# Recognition of a Carboxypeptidase Regulatory-Like Domain by a Helical Minibinder

The target was a carboxypeptidase regulatory-like domain-containing protein from Pirellulaceae.

Target sequence: MFGCLSLGLLLLTGCGGAATGSVEGTVTVNGAPVNGLELEFVPVAGGGSSMGYTANGGKYQLIVGRGNDQIPTGEYKVAIRVFTEDPNLEIPKFKLGPNYAKLEETELRGTVNGGENTINFDLETKK

Starting binder, 76 residues: SLFRRILKRIEEEDGELLRRYREVVRNASIKDRAEIYQSLRLMFDEVKESAETEEGLERAVEEYKEVFRRLIEEFQ

The predicted pose of the binder on its target:
């Protein structure tokens, strides 16, 4: 009898899924981790953005608001730009082009699934 | 830049406030730092257009002081 329950549970878990997930990852530029970047995730389907900021070896974690790291599931456009409003002076001296920095032009995408998501970005600056 | 002008004013008026803020950020986790930086981004977006006048700049300076005080209180 227990074998039949296992198959039924698999079918049920394939529907609905979690409505939110957490997102973390690392950003590299020209192969090296970079602190002082701002990430903006905007749902392709519409809705509010989620923000992340790289530190401690290029690592970021998205938040929606204070105390909330749960991001709606779905497809996202991602913009990554230098964050210049940091009084701590961890500001990269290069700029990222509009193909990363502007939501209207960005080539970067991310898929957020239920549970924990690791989404890394490997960017290149042009000469 | 506008943000640098705001910081210079705050340093002149309450340099201890900025020193305390920097200490908080230095010790912050990645998640806490993201919350802190999002607050700064949101404040900048709120003030950037109005701060082109001297009255707007003075208001922005006071609003940033309040944001730094709150961030220190919340994350220290």
């Amino acid at each position: 009898m227990f074998g039949c329950l296992s198959l039924g549970l698999l079918l049920l878990t394939g529907c609905g899924g979690a409505a939110t997930g957490s997102v973390e990852g690392t950003v590299t530029v020209n192969g090296a981790p970079v602190n002082g970047l701002e990430l903006e995730f905007v749902p392709v389907a519409g809705g509010g953005s989620s923000m992340g900021y790289t530190a401690n070896g290029g690592k970021y974690q998205l938040i929606v608001g204070r105390g909330n790291d749960q991001i709606p599931t779905g497809e996202y456009k991602v913009a990554i730009r230098v964050f210049t409003e940091d009084p701590n002076l961890e500001i990269p001296k290069f700029k990222l082009g509009p193909n990363y920095a502007k939501l209207e032009e960005t080539e970067l995408r991310g898929t957020v699934n239920g549970g924990e998501n690791t989404i890394n970005f490997d960017l290149e600056t042009k000469k | 830049s506008l943000f640098r002008r705001i910081l210079k004013r705050i340093e002149e008026e309450d340099g201890e406030l900025l020193r305390r803020y920097r200490e908080v950020v230095r010790n912050a986790s990645i998640k806490d730092r993201a919350e802190i930086y999002q607050s700064l981004r949101l404040m900048f977006d709120e003030v950037k257009e109005s701060a082109e006048t001297e009255e707007g700049l003075e208001r922005a300076v006071e609003e940033y002081k309040e944001v730094f005080r709150r961030l220190i209180e919340e994350f220290q």

The site combined strand residues, including Glu38, Met51 and Tyr53, with loops bearing Ile63, Arg66 and an acidic stretch from Phe83 to Ile91. The binder laid its third helix across this surface, with its other three helices adding contacts. All structures and binding effects described here were computed rather than measured, so however plausible, they remain predictions.

## 1. L7I

With L7I, the predicted association with the target seemed to hold. In the binder's first helix, isoleucine rested against target Pro87 just as its isomer leucine had. The starting design remained the current lead.

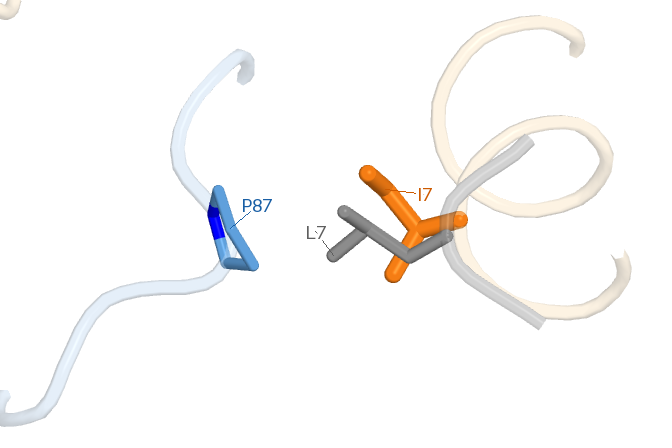
L7I beside target Pro87, with the old side chain gray, the new one orange and the target blue. Throughout, dashed lines are the polar contacts of just the one model drawn; the discussion ignores those that don't recur across predictions.

## 2. R41Q

Next to the current lead, the R41Q mutant was predicted to bind worse. Arg41, in the binder's third helix, had formed salt bridges with target Glu38 and Glu85. Neutral glutamine cannot pair charges in this way, a likely cost, although the mutant could not be placed reliably on the target.

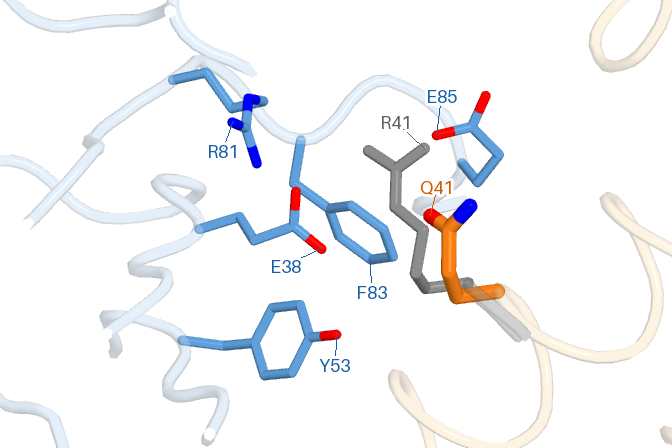
R41Q with target Glu38, Tyr53, Arg81, Phe83 and Glu85.

## 3. Y37L

If tested, Y37L was expected to come out far ahead of the current lead. Tyr37, in the binder's third helix, had lain against target Tyr53 and Phe83 and hydrogen-bonded to Asp86. Leucine gave up that bond but kept both aromatic neighbors, suggesting that a smaller aliphatic group fitted them more comfortably. Y37L was carried forward.

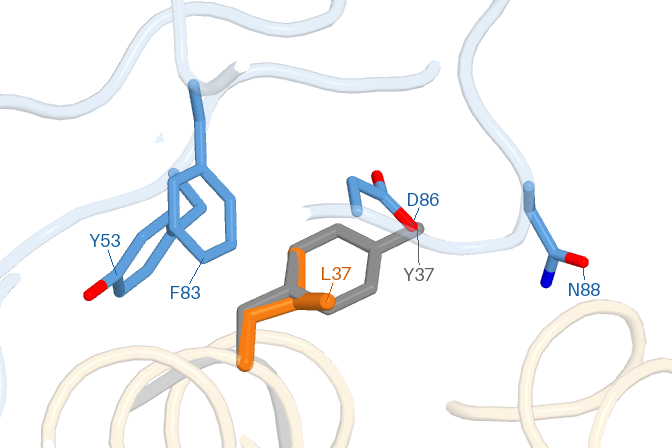
Y37L among target Tyr53, Phe83, Asp86 and Asn88.

## 4. S39A

S39A appeared inconsequential for predicted binding and was not retained. Ser39, in the binder's third helix, had only grazed target Arg66, and alanine found no lasting partner. A salt bridge from binder Glu35 to that arginine also disappeared, without evident cost.

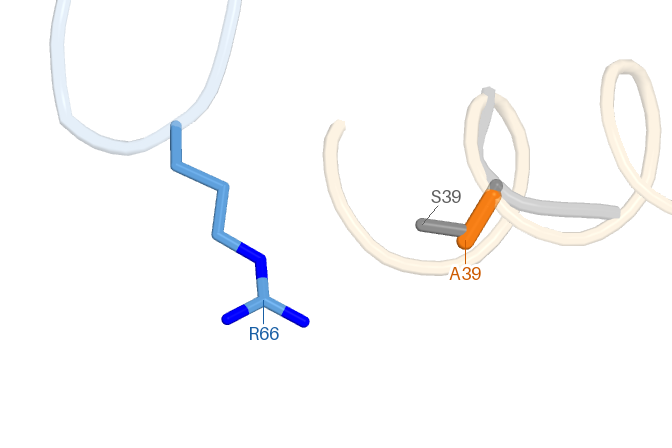
S39A near target Arg66.

## 5. E74Y

The E74Y mutant was one to drop, with far weaker computed binding. Glu74, in the binder's fourth helix, had formed a salt bridge with target Arg66, whereas tyrosine made no stable contact. Losing the charge pair presumably outweighed a new contact between binder Val25 and target Asn88.

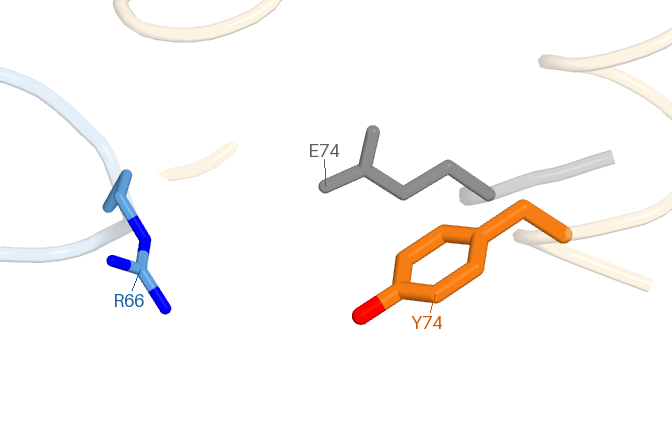
E74Y with target Arg66.

## 6. F44E

The F44E mutant's predicted affinity sank far below that of the current lead. Phe44, in the binder's third helix, had leaned on target Glu85, but glutamate did not engage the target, plausibly because like charges repel. Binder Phe3 and Leu7 also left target Pro87, and new contacts from binder Ser1 and Val25 did not compensate.

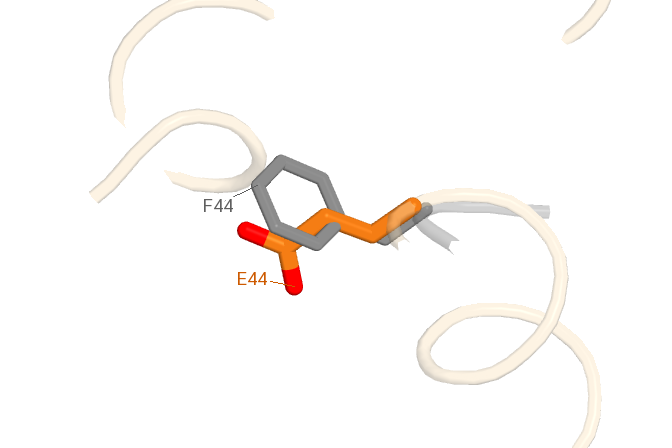
F44E, with the old binder laid onto the new pose and no target residue near enough to draw.

## 7. F3Y/F75Y

With F3Y/F75Y, the modelled association seemed to deteriorate. In the binder's first helix, Tyr3 gained a hydrogen bond to the backbone of target Glu85 but lost phenylalanine's contact with Asp86. Binder position 75, in the fourth helix, merely brushed target Arg66 with either ring. Binder Glu35 and Arg41 lost their salt bridges to target Arg66 and Glu85, respectively, which may explain the decline, though neither mutation could be singled out.

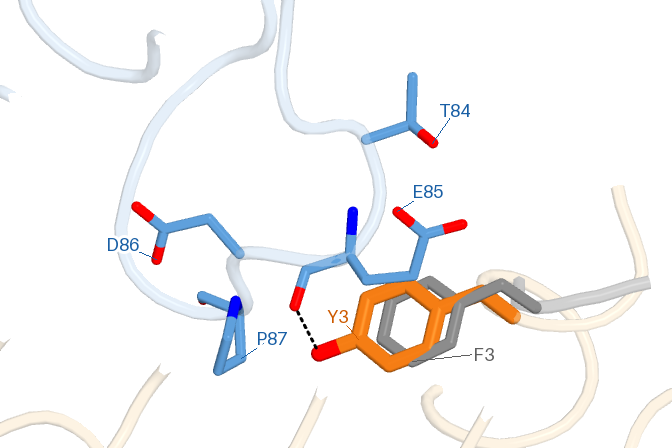
F3Y beside target Thr84, Glu85, Asp86 and Pro87.

## 8. L37W/F68M

Compared with the current lead, L37W/F68M was predicted to bind far worse. Binder Leu37 had contacted target Tyr53 and Phe83, while Phe68, in the binder's fourth helix, had met target Pro87. No dependable pose emerged for the mutant. Crowding by tryptophan would fit the earlier preference for leucine over tyrosine, but the methionine may also have contributed.

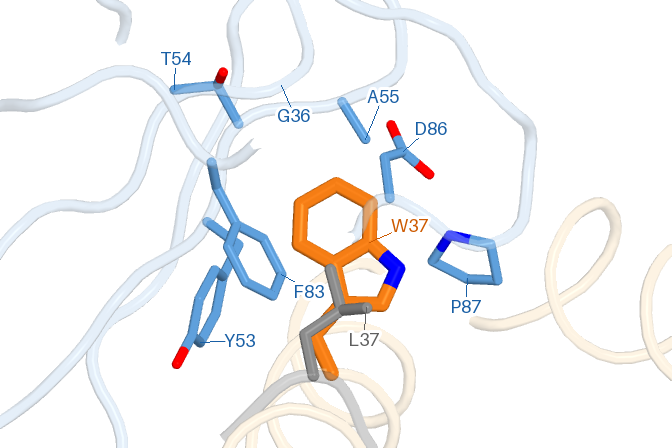
L37W amid target residues including Tyr53, Ala55, Phe83 and Asp86.

## 9. Y21I

In a test, Y21I would be expected to outperform the current lead. In the binder's second helix, isoleucine kept tyrosine's contact with target Pro87. Around it, binder Leu7 reached target Leu89, and binder Arg22 gained packing against target Pro87 and a backbone hydrogen bond to Asn88. The smaller side chain may have let this loop settle closer. Y21I joined Y37L in the lead.

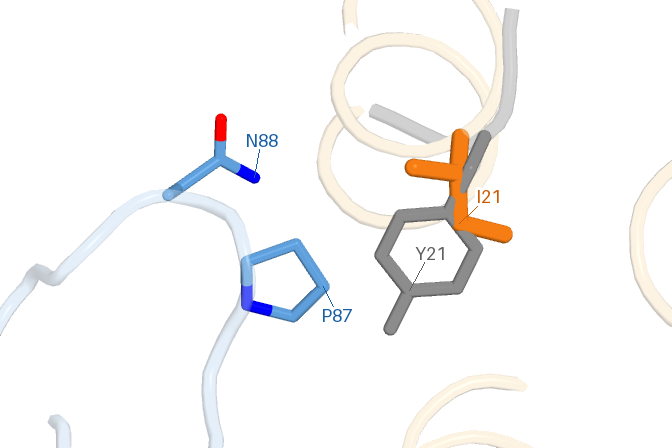
Y21I with target Pro87 and Asn88.

## 10. S39W

S39W appeared detrimental to computed binding. Serine had skimmed target Arg66, and tryptophan, for all its surface, made no persistent contact. Binder Ile30 lost touch with target Lys59, but the contacts offered no clear explanation.

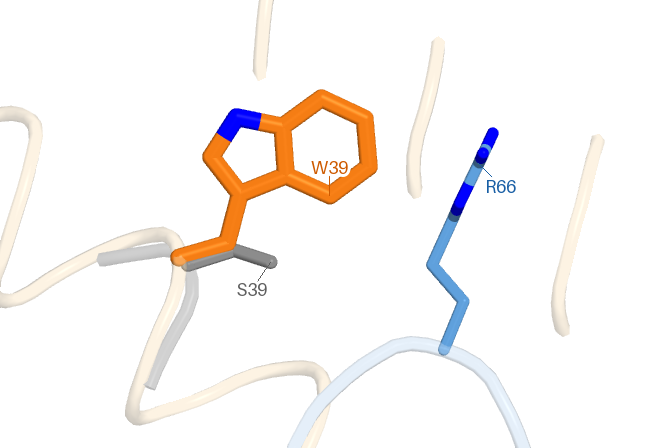
S39W near target Arg66.

## 11. F3V/L7S

The F3V/L7S mutant was discarded, its predicted binding far weaker. Binder Phe3 and Leu7 had together covered target Glu85, Asp86, Pro87 and Leu89. Valine reached only Glu85, serine held nothing steadily, and binder Ile30 lost target Ala55 and Asn56. Removing so much nonpolar cover from the loop probably caused the loss, though each mutation's share was unresolved.

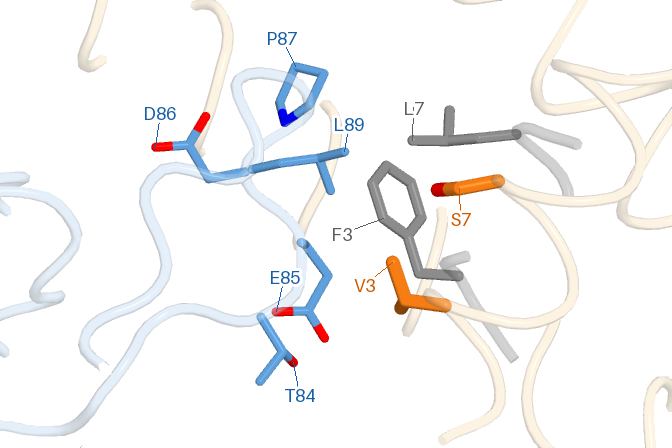
F3V/L7S opposite target Thr84 to Pro87 and Leu89.

## 12. A34W

The A34W mutant's expected affinity fell below that of the current lead. Ala34, in the binder's third helix, had touched only target Ile63. Tryptophan added target Met51, Tyr53, Val64 and Gly65, with a hydrogen bond to the Met51 backbone. However, binder Leu7, Ile21 and Val25 lost contacts with target Leu89 or Pro87. The large ring may have enriched one patch by tilting the binder away from another.

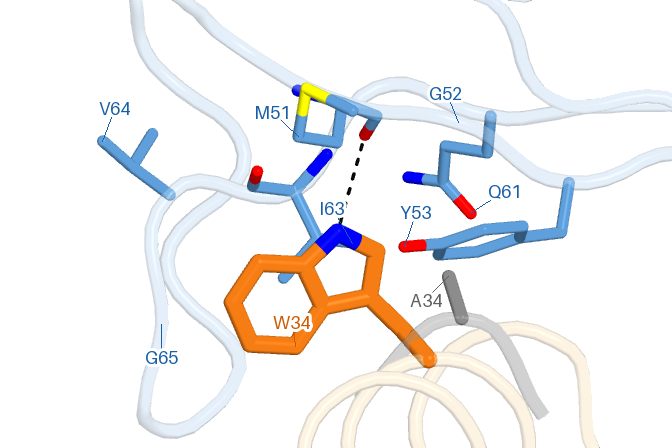
A34W with target residues including Met51, Tyr53, Ile63 and Val64.

## 13. R22Q

With R22Q, the computed association seemed unchanged, and the lead kept arginine. In the binder's second helix, glutamine reproduced the packing and hydrogen bonds with target Pro87 and Asn88, so positive charge was apparently unnecessary there.

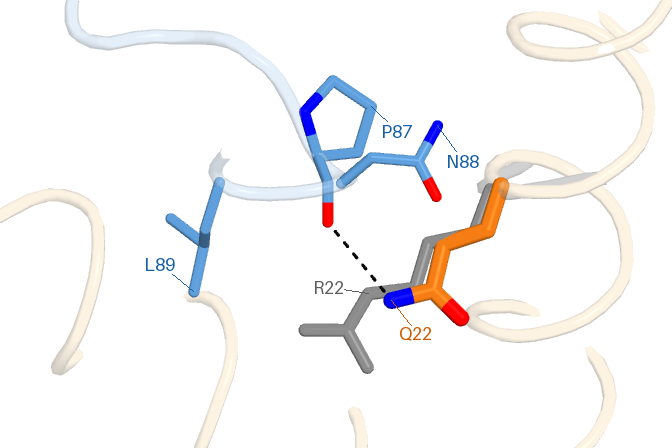
R22Q beside target Pro87, Asn88 and Leu89.

## 14. F44N

Beside the current lead, the F44N mutant was predicted to bind about equally well. Asparagine preserved phenylalanine's contact with target Glu85, although binder Arg33 lost its salt bridge to target Glu90 and binder Phe68 left target Pro87. This tolerance suggested that F44E had suffered from its charge more than from losing the ring. Phenylalanine stayed.

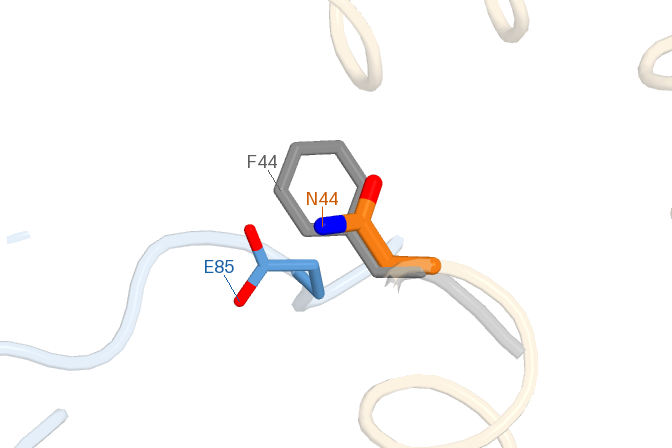
F44N with target Glu85.

## 15. Q38M

If tested, Q38M was expected to finish level with the current lead. In the binder's third helix, methionine kept glutamine's contacts with target Met51, Tyr53 and Ile63 and added Gly65, while binder Arg41 lost packing against target Glu38. A less polar side chain brought no evident gain and was not adopted.

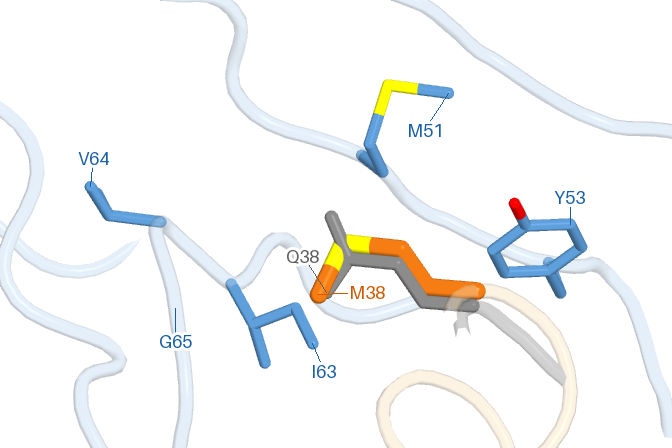
Q38M among target Met51, Tyr53, Ile63, Val64 and Gly65.

## 16. L37I

L37I appeared neutral for predicted binding, so leucine remained. Both isomers met target Tyr53, Phe83 and Asp86, consistent with a preference for medium aliphatic groups regardless of branching. Elsewhere, binder Arg41 regained its salt bridge to target Glu85, while binder Phe3 and Gln38 each shed a contact.

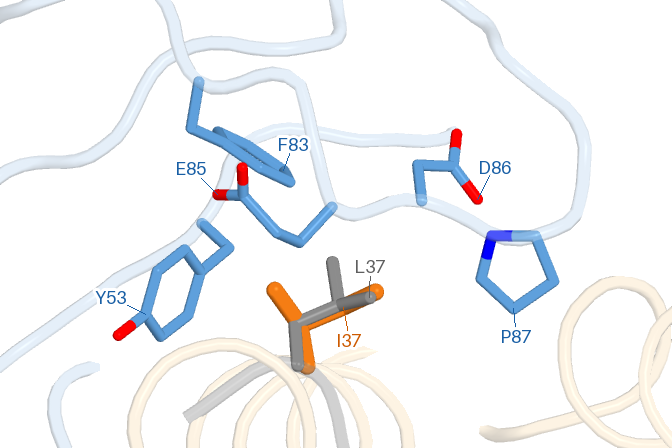
L37I with target Tyr53, Phe83, Glu85, Asp86 and Pro87.

## 17. V25N/Q38L

The V25N/Q38L mutant was one to keep, with stronger predicted binding. In the binder's second helix, Asn25 retained valine's contact with target Pro87 and added hydrogen bonds to Asp86 and Asn88. Binder Leu38, like glutamine, lay against target Met51, Tyr53 and Ile63, while binder Ile21 and Phe68 left target Pro87. The new hydrogen bonds, a better nonpolar match or both could account for the gain, since neither mutation was tried alone.

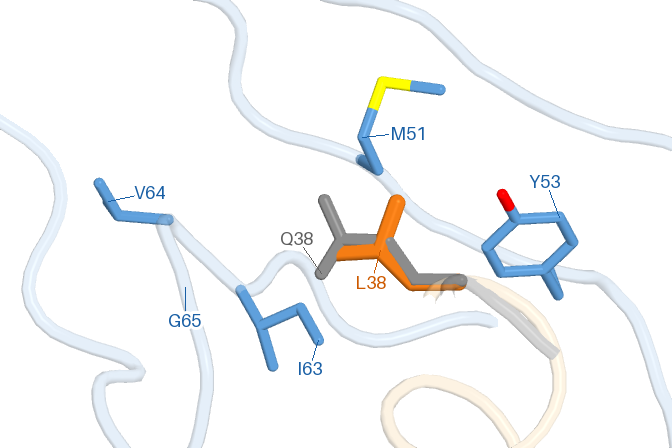
Q38L among target Met51, Tyr53, Ile63, Val64 and Gly65.

## The resulting design and the target's preferences

The best design carried Y21I/V25N/Y37L/Q38L and was predicted to bind far better than the starting binder, through a confidently modelled interface.

Final sequence: SLFRRILKRIEEEDGELLRRIREVNRNASIKDRAEILLSLRLMFDEVKESAETEEGLERAVEEYKEVFRRLIEEFQ

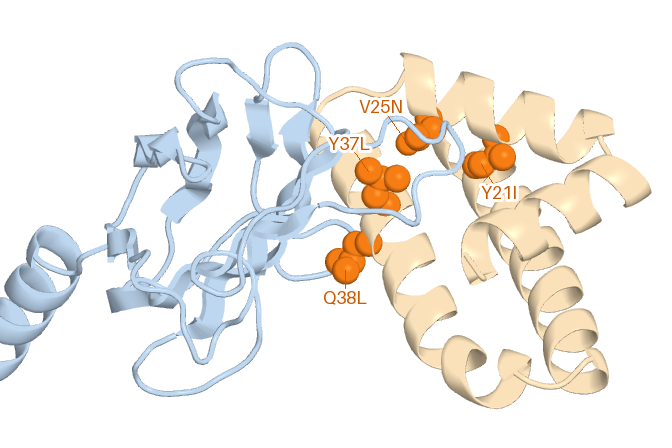
The final complex, with the target pale blue, the binder pale orange and the side chains that differ from the start as orange spheres.

The predictions favored a third helix with moderately sized nonpolar groups: leucine or isoleucine at binder position 37 against target Tyr53 and Phe83, and alanine rather than tryptophan at position 34. Binder position 38 accepted glutamine, methionine or, alongside Asn25, leucine.

Around the target's Pro87 loop, they favored substantial hydrophobic residues at binder positions 3 and 7, taken together, and isoleucine over tyrosine at 21. Arginine or glutamine at 22 and asparagine at 25 supplied hydrogen bonds. Complementary charges were also preferred, with binder Arg41 facing target Glu38 and binder Glu74 facing target Arg66.

The predictions argued against removing those charges, placing an acid at binder position 44, or introducing tryptophan at 34, 39 and possibly 37. Extra local contacts did not ensure better predicted binding, and the favored designs engaged the strand surface and the Pro87 loop together.